# Side-chain choices in a nanobody against a methyltransferase

The target is a bacterial SAM-dependent methyltransferase: MKRPEFLVDFSEAVAATPREGLPDSPSFQRNHRPILDVLNPWLAGRAGDVVEIGSGTGQHLVAFAEALPGLTWWPSDPSAEHVAIIARRRSAGAPVNVMPPVLLDAAGDDWQFGTGGRPPAAGLAAMLCINVLHIAPWPVTGGLMRGASRHLAPDGCLFVYGPFKRDGVHTSPGNAAFDESLRARNPDWGVRDVAEVEAEANRAGLQLAETRSMPANNLTLVFQARA

The starting binder is a nanobody: QVQLVESGGGLVQAGGSLRLSCAASGFTVSDFSMNWFRRAPGKEREFVAAIVPKSGRTFYTDSVQGRFTISRDHAKNTVSLQMNSLRPEDTAVYYCAALGLRGIFMLLYWGQGTRVTVSA

In silico complex, binder last:
Amino acid sequence: MKRPEFLVDFSEAVAATPREGLPDSPSFQRNHRPILDVLNPWLAGRAGDVVEIGSGTGQHLVAFAEALPGLTWWPSDPSAEHVAIIARRRSAGAPVNVMPPVLLDAAGDDWQFGTGGRPPAAGLAAMLCINVLHIAPWPVTGGLMRGASRHLAPDGCLFVYGPFKRDGVHTSPGNAAFDESLRARNPDWGVRDVAEVEAEANRAGLQLAETRSMPANNLTLVFQARA
Amino acid sequence: QVQLVESGGGLVQAGGSLRLSCAASGFTVSDFSMNWFRRAPGKEREFVAAIVPKSGRTFYTDSVQGRFTISRDHAKNTVSLQMNSLRPEDTAVYYCAALGLRGIFMLLYWGQGTRVTVSA
């Protein structure tokens, strides 16, 4: 993965202005609460570990750790530069249940979980992937599904949030424009199709348990181990 | 710093035309996805039009297709929205928006908006 980047929700973004020397994501300001509302029925009151894939600035993870203090939260990103930003954010006053960020390329076959300083090898309560799949090469989708299959508890969930096509069709002309602009920047990027993402999940032994509509023509896809 | 400044809003009769302009500074408009959004009173912002980086392909929401034209001007570093056959339903604050890279982040920047009022 050559240069992973934040993707701001197309309808909600404002100019980012770093405070305290840390980047600020306007999409975080708009989407973290709707995402938390999806997480709560699955995670409220639970103990265990949650890993975020592609944490970027770390803002979502820190907010979720504050809202769900019974869980242990692991940020991760394939960019050493993002990992450094997340580490600075953590040091600047993140809750104690936020672990040090890990360098992680989800496309890889060995995430080295279960070793010191990294998430547990098995039994994860959840994994989160927010605004990643469309700004990453396609192999990241397959790698994410295989990693989730390896590391989630039997009743754990993978949450994937972002814009998606359905059956080859964009859900809005704004998403179609966005897809085109992504591909203009990197031909390996693009808005993914729910059915194709689901097919990767199925191959890895997961099933799509729920599709939630989100503001701004986004979806949250919830995957679980196949029964 | 990235800055977007809209102009050209105003009051117009139904059936009339307006041309909105968005002056950009801090980046080159052809390297960014340049967009127009609008917000009618009591409603959320909605997508109106986009012109994507490099190729310059254009996209429009259904309700403006055939009536509005987005364009960019490299020499002036501006993006325009030509609005023809205006209807009262087009009344809104119109926002210019730019999607692009700043350092290690892909960000969407907004202008302050310009008001368009279409009277019956």

Numbering is sequential along each chain, with no antibody scheme. The binder's CDR2 loop lies along a target helix bearing Ala177, Glu180 and Ser181. CDR3 reaches from Phe178 and Trp189 on the target across to His82 and Ile85, and the framework meets the target loop around Phe10.

None of these binders has been made or assayed, so all structures and outcomes are computed. Each candidate modifies the running best, initially the starting design.

## 1. Methionine 106 to lysine

Met106 in CDR3 rests against target Leu7, Leu182 and Trp189. Lysine renders the binder far less potent in prediction, and methionine stays. No reliable pose emerges, but a charge probably fares badly among such hydrophobic neighbours.

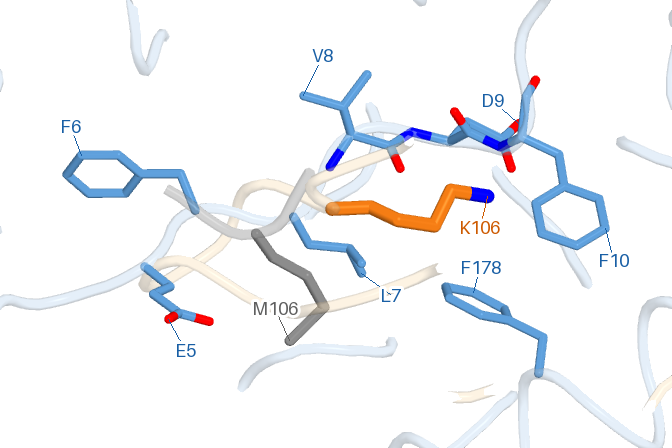
Methionine 106 to lysine, with the old side chain gray, the new one orange, and target residues including Leu7, Phe10 and Phe178 blue. Each close-up shows one of several predicted models, with close polar atoms joined by dashes; a bond that most other predictions lack is treated as absent in the text.

## 2. Phenylalanine 59 to lysine, leucine 108 to isoleucine

Phe59 in CDR2 covers target Ala176, Ala177 and Glu180, while Leu108 in CDR3 grazes Asp9 and Ala13. With both substitutions, the binder is expected to bind far less readily, and neither is kept. Its placement on the target is uncertain. Lysine may cover the alanines poorly, though the two effects cannot be separated.

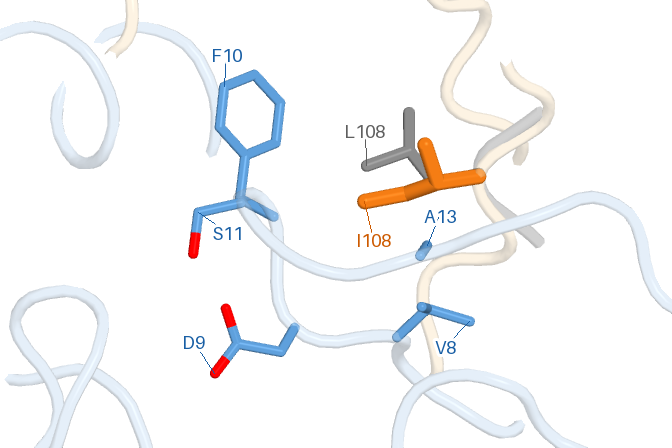
Leucine 108 to isoleucine, overlaid on the earlier design's pose, near target Asp9, Phe10 and Ala13.

## 3. Leucine 101 to phenylalanine

Leu101 in CDR3 has no lasting target contact. Relative to the running best, phenylalanine makes a better predicted binder and is carried forward.

The ring lies against target Arg185 and Trp189, whose flat groups plausibly suit an aromatic partner. The pose also shifts: binder Gly103 gains a backbone hydrogen bond to Arg185, and binder Leu99 and Met106 reach target Val8.

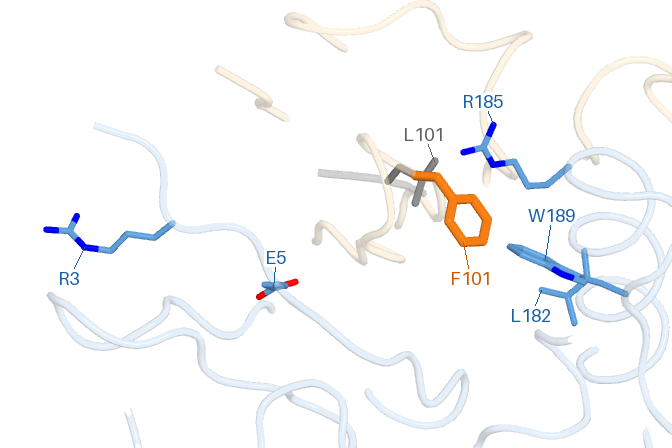
Leucine 101 to phenylalanine, with target Leu182, Arg185 and Trp189.

## 4. Serine 33 to leucine

Ser33 in CDR1 only brushes target Ser181. Should leucine replace it, recognition is predicted to improve, so this candidate becomes the running best.

Leu33 nestles against target Ala177, Phe178 and Ser181, probably filling space that serine leaves open. That apparently outweighs the contacts with target Val8 and Glu12 lost as the binder resettles.

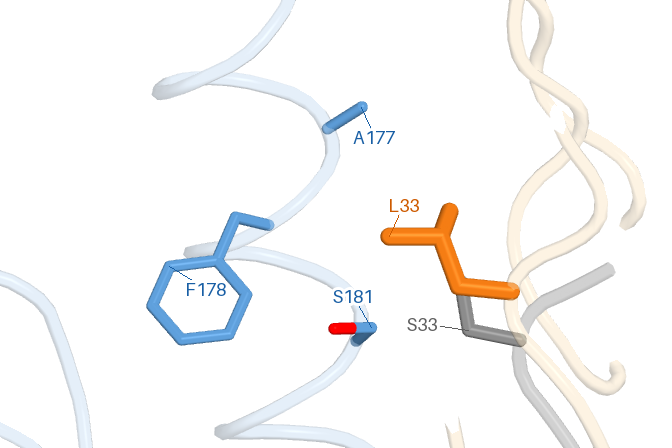
Serine 33 to leucine, with target Ala177, Phe178 and Ser181.

## 5. Leucine 33 to tyrosine

Binder Leu33 now sits on target Ala177, Phe178 and Ser181. Tyrosine here gives a far poorer predicted binder than the running best, and leucine remains.

Tyr33 keeps those partners and adds a hydrogen bond to the Phe178 backbone, but the pose moves and binder Phe101 loses a contact with target Leu182. The ring may be too bulky, a cost that a hydrogen bond need not repay.

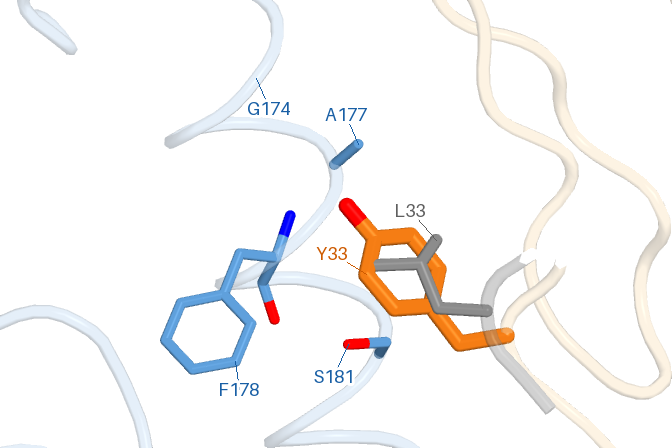
Leucine 33 to tyrosine, with target Gly174, Ala177, Phe178 and Ser181.

## 6. Isoleucine 104 to leucine

Ile104 in CDR3 leans on target His82. Leucine leaves modelled potency about the same and is not adopted. It contacts target Glu81 and hydrogen-bonds to His82 through its backbone, apparently an even exchange.

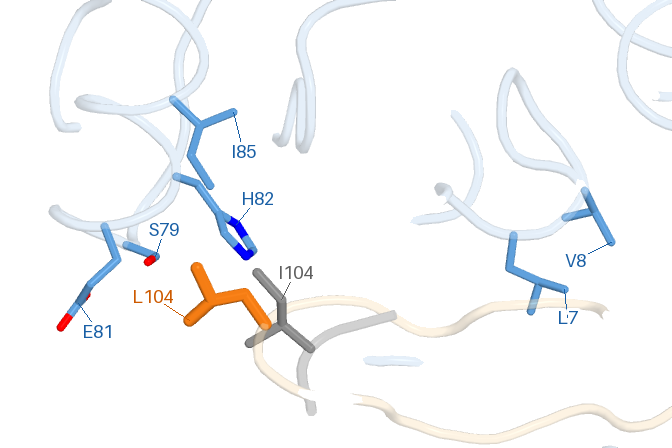
Isoleucine 104 to leucine, with target Glu81, His82 and Ile85.

## 7. Isoleucine 104 to alanine

This substitution removes most of the binder side chain touching target His82. So trimmed, the binder is expected to bind much as before, and isoleucine stays. Ala104 also makes the backbone hydrogen bond to His82, suggesting that bulk matters little here.

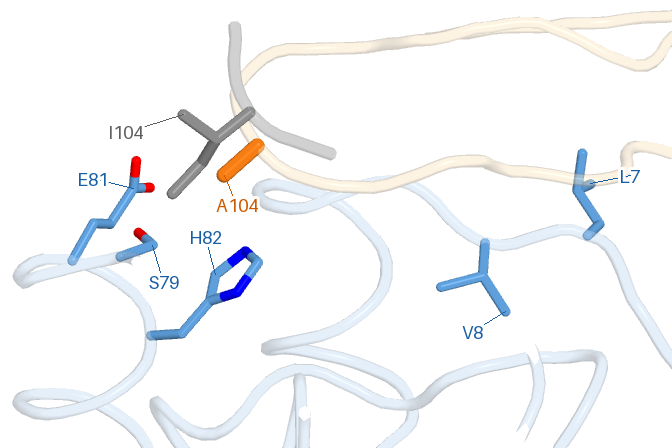
Isoleucine 104 to alanine, with target Ser79, Glu81 and His82.

## 8. Tyrosine 109 to isoleucine

Tyr109 in CDR3 has no consistent target partner. Relative to the running best, isoleucine makes a roughly equivalent predicted binder and is set aside. It finds no steady partner either, which probably explains the indifference.

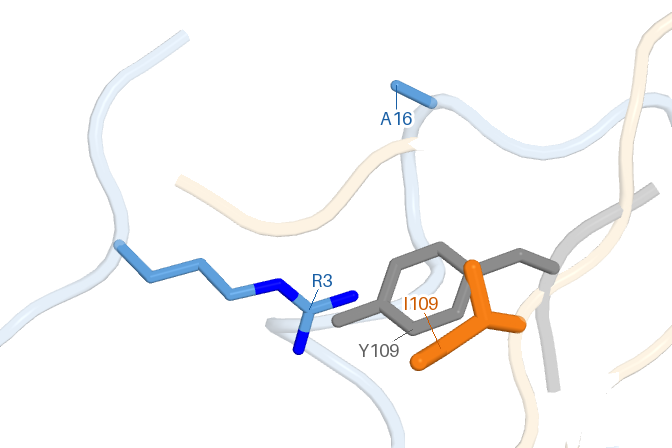
Tyrosine 109 to isoleucine, with target Arg3 and Ala16.

## 9. Arginine 57 to lysine, tyrosine 109 to valine

Arg57 in CDR2 lies against target Glu180 and forms a salt bridge with it, while binder Tyr109 remains unengaged. Should both be substituted, predicted recognition continues essentially unaltered, and the running best stands.

Lys57 preserves the salt bridge, so either positive side chain may serve. Val109 only skims target Asp9 and Phe10.

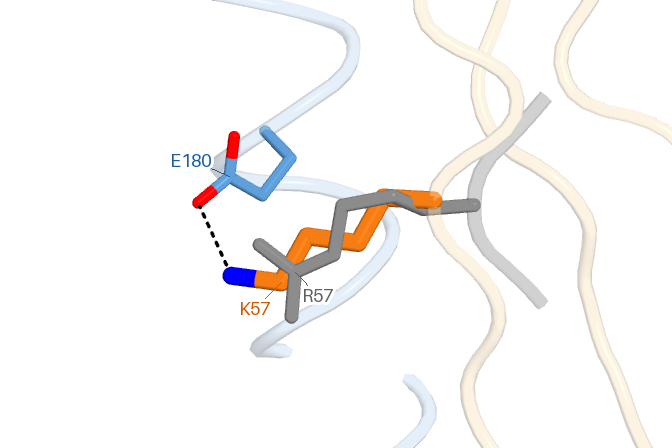
Arginine 57 to lysine, with target Glu180.

## 10. Phenylalanine 101 to methionine, phenylalanine 105 to tryptophan

In CDR3, Phe101 touches target Leu182, Arg185 and Trp189, and Phe105 touches target Val14, His82 and Ile85. With this pair, predicted binding is on par with the running best, which is retained.

Trp105 spreads further, onto target Pro23, Gly56 and Thr57. However, Met101 lacks the Leu182 contact, and binder Gly103 loses its hydrogen bond to Arg185. Gains and losses may cancel.

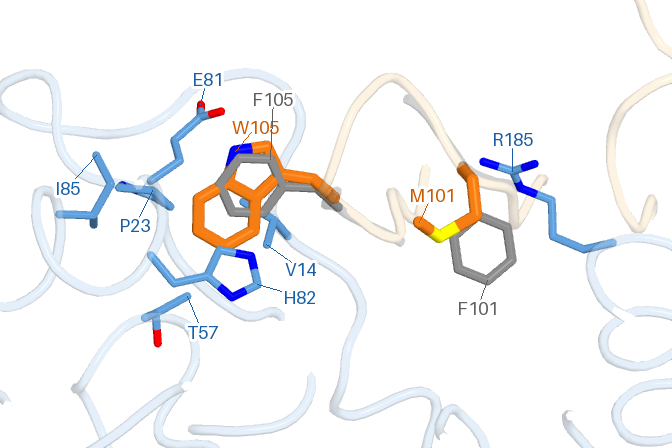
Phenylalanine 105 to tryptophan and phenylalanine 101 to methionine, with target Pro23, Thr57, His82, Ile85 and Arg185.

## 11. Phenylalanine 59 to leucine, leucine 108 to phenylalanine

Binder Phe59 spans target Ala176, Ala177 and Glu180, while binder Leu108 just reaches target Val14 and Ala16. These substitutions render the binder less potent in prediction and are dropped.

Leu59 keeps the alanines but loses Glu180, and Phe108 merely grazes target Ala15. Reduced coverage of the helix could be responsible, although neither change is tested alone.

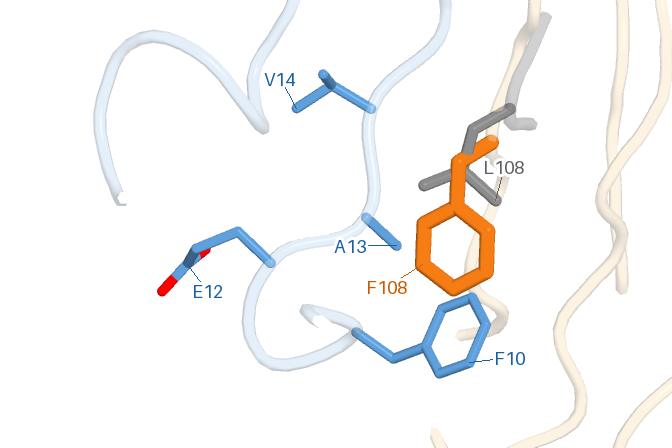
Leucine 108 to phenylalanine, with target Phe10, Glu12, Ala13 and Val14.

## 12. Aspartate 31 to glutamate, isoleucine 104 to threonine

Asp31 in CDR1 makes no stable target contact, and binder Ile104 rests on target His82. Carrying both substitutions, the binder is modelled to bind about as before, and neither is retained.

Glu31 stays unengaged, while Thr104 hydrogen-bonds to target Glu81 and His82. Those bonds may simply replace bonds to water.

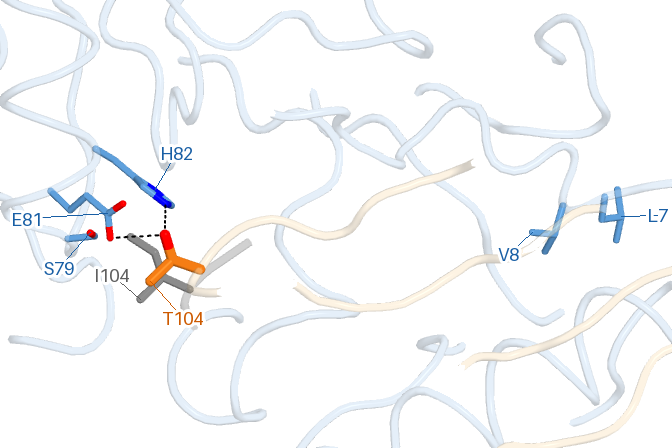
Isoleucine 104 to threonine, with target Ser79, Glu81 and His82.

## 13. Phenylalanine 59 to tyrosine

This substitution adds a hydroxyl to the binder ring covering target Ala176, Ala177 and Glu180. Relative to the running best, it makes a comparable predicted binder, so phenylalanine stays. Tyr59 still covers the alanines and now hydrogen-bonds to Glu180, suggesting that either ring suits this surface.

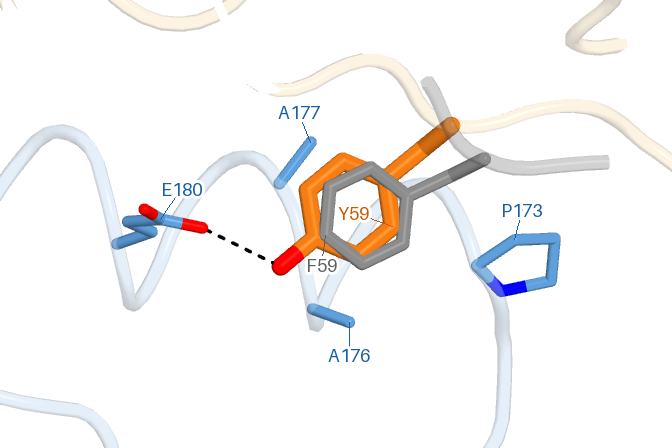
Phenylalanine 59 to tyrosine, with target Pro173, Ala176, Ala177 and Glu180.

## 14. Proline 53 to glutamine

Pro53 in CDR2 touches target Ser181. Should glutamine take its place, recognition is expected to change little, and proline is kept. Gln53 hydrogen-bonds to the backbone and side chain of Ser181, but the cost of ordering a flexible residue may offset this.

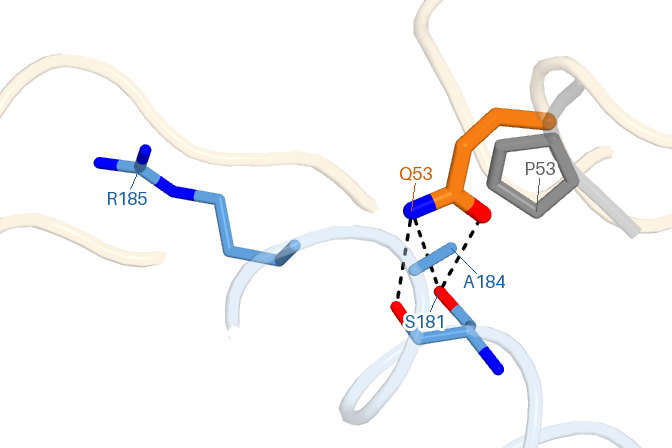
Proline 53 to glutamine, with target Ser181, Ala184 and Arg185.

## 15. Isoleucine 104 to phenylalanine

Binder Ile104 still contacts target His82. Phenylalanine here is computed to be on par with the running best and is not carried forward.

Like leucine, it meets target Glu81 and bonds to His82 through its backbone, while binder Phe101 loses target Leu182 and binder Gly103 its bond to target Arg185. Position 104 appears tolerant of both size and polarity.

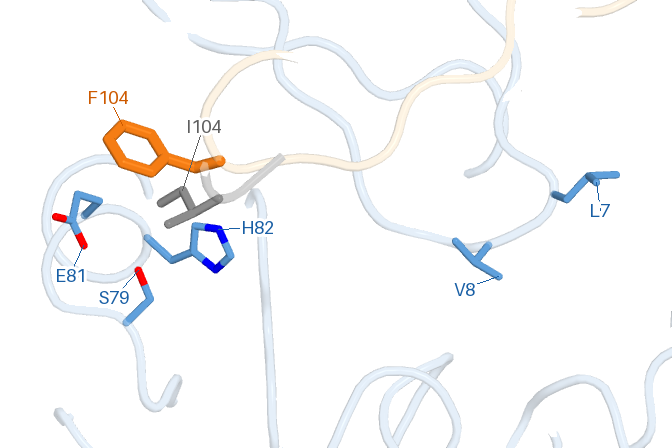
Isoleucine 104 to phenylalanine, with target Ser79, Glu81 and His82.

## 16. Leucine 107 to tyrosine, leucine 108 to glutamate

Both CDR3 leucines touch the target lightly, Leu107 at Ala13 and Val14, and Leu108 at Val14 and Ala16. Together the substitutions render the binder more potent in prediction, giving a new running best.

Tyr107 only brushes Ala13, whereas Glu108 lies against target Pro26 and forms a salt bridge with target Arg30. This charge pairing is a plausible cause, though no candidate isolates it. The shifted pose also gives binder Ile104 a backbone hydrogen bond to target His82, while binder Gly103 loses its bond to target Arg185.

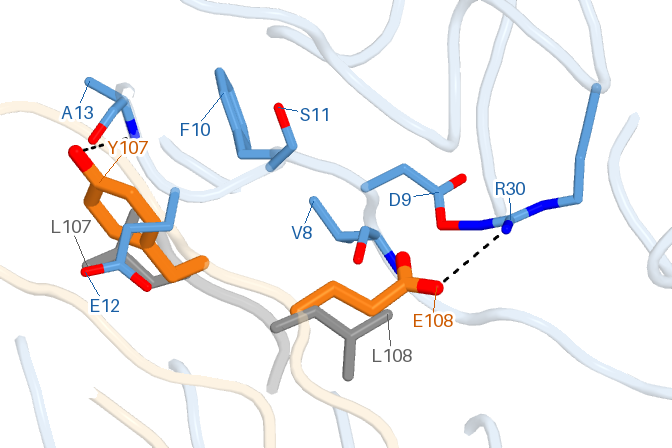
Leucine 108 to glutamate and leucine 107 to tyrosine, with target Phe10, Ala13 and Arg30.

## 17. Valine 52 to phenylalanine

Val52 in CDR2 sits against target Ala177 and Glu180. Given phenylalanine, the binder is predicted to bind far less readily, so valine stays. Phe52 meets Glu180 and Ser181 on the target but loses Ala177 as the pose shifts. The ring probably cannot fit where valine does.

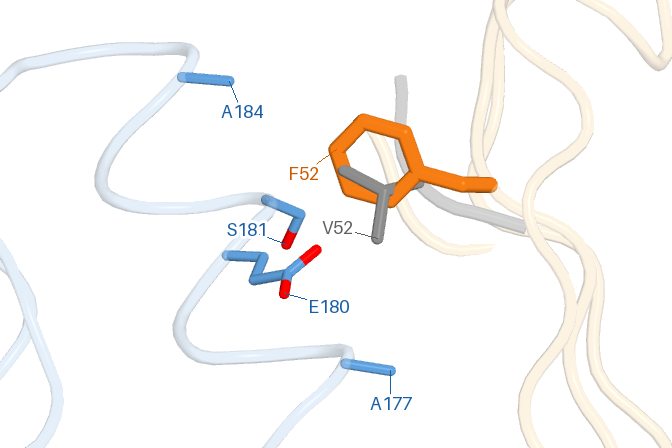
Valine 52 to phenylalanine, with target Ala177, Glu180, Ser181 and Ala184.

## The resulting design and what the target favors

The best design overall is: QVQLVESGGGLVQAGGSLRLSCAASGFTVSDFLMNWFRRAPGKEREFVAAIVPKSGRTFYTDSVQGRFTISRDHAKNTVSLQMNSLRPEDTAVYYCAALGFRGIFMYEYWGQGTRVTVSA

It carries serine 33 to leucine, leucine 101 to phenylalanine, leucine 107 to tyrosine and leucine 108 to glutamate. It ranks far above the start in predicted binding, with a confidently modelled interface.

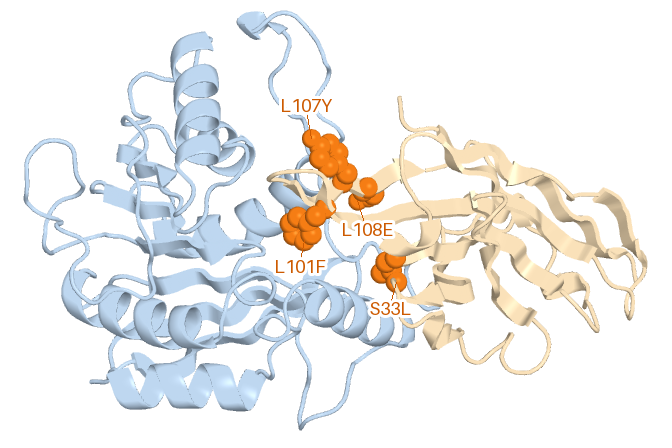
The final complex, with the target pale blue, the binder pale orange, and side chains differing from the start as orange spheres.

The predictions favor a close fit along the target helix from Ala176 to Ser181. On the binder, that means moderate aliphatic side chains at 33 and 52, probably an aromatic ring at 59, and a positive charge at 57 opposite target Glu180.

In CDR3, they favor phenylalanine at 101 against target Arg185 and Trp189, although methionine is tolerated alongside binder Trp105. An aromatic residue at 105 covers target His82 and Ile85, and the binder's hydrophobic Leu99 and Met106 meet target Phe178. Tyr107 and Glu108 are favored as a pair, with the acid facing target Arg30.

Binder positions 104 and 109 look permissive, and extra hydrogen bonds at 53, 59 or 104 bring no clear predicted gain. The choices to avoid are large rings at 33 or 52, lysine at 106 and, less certainly, loss of the ring at 59.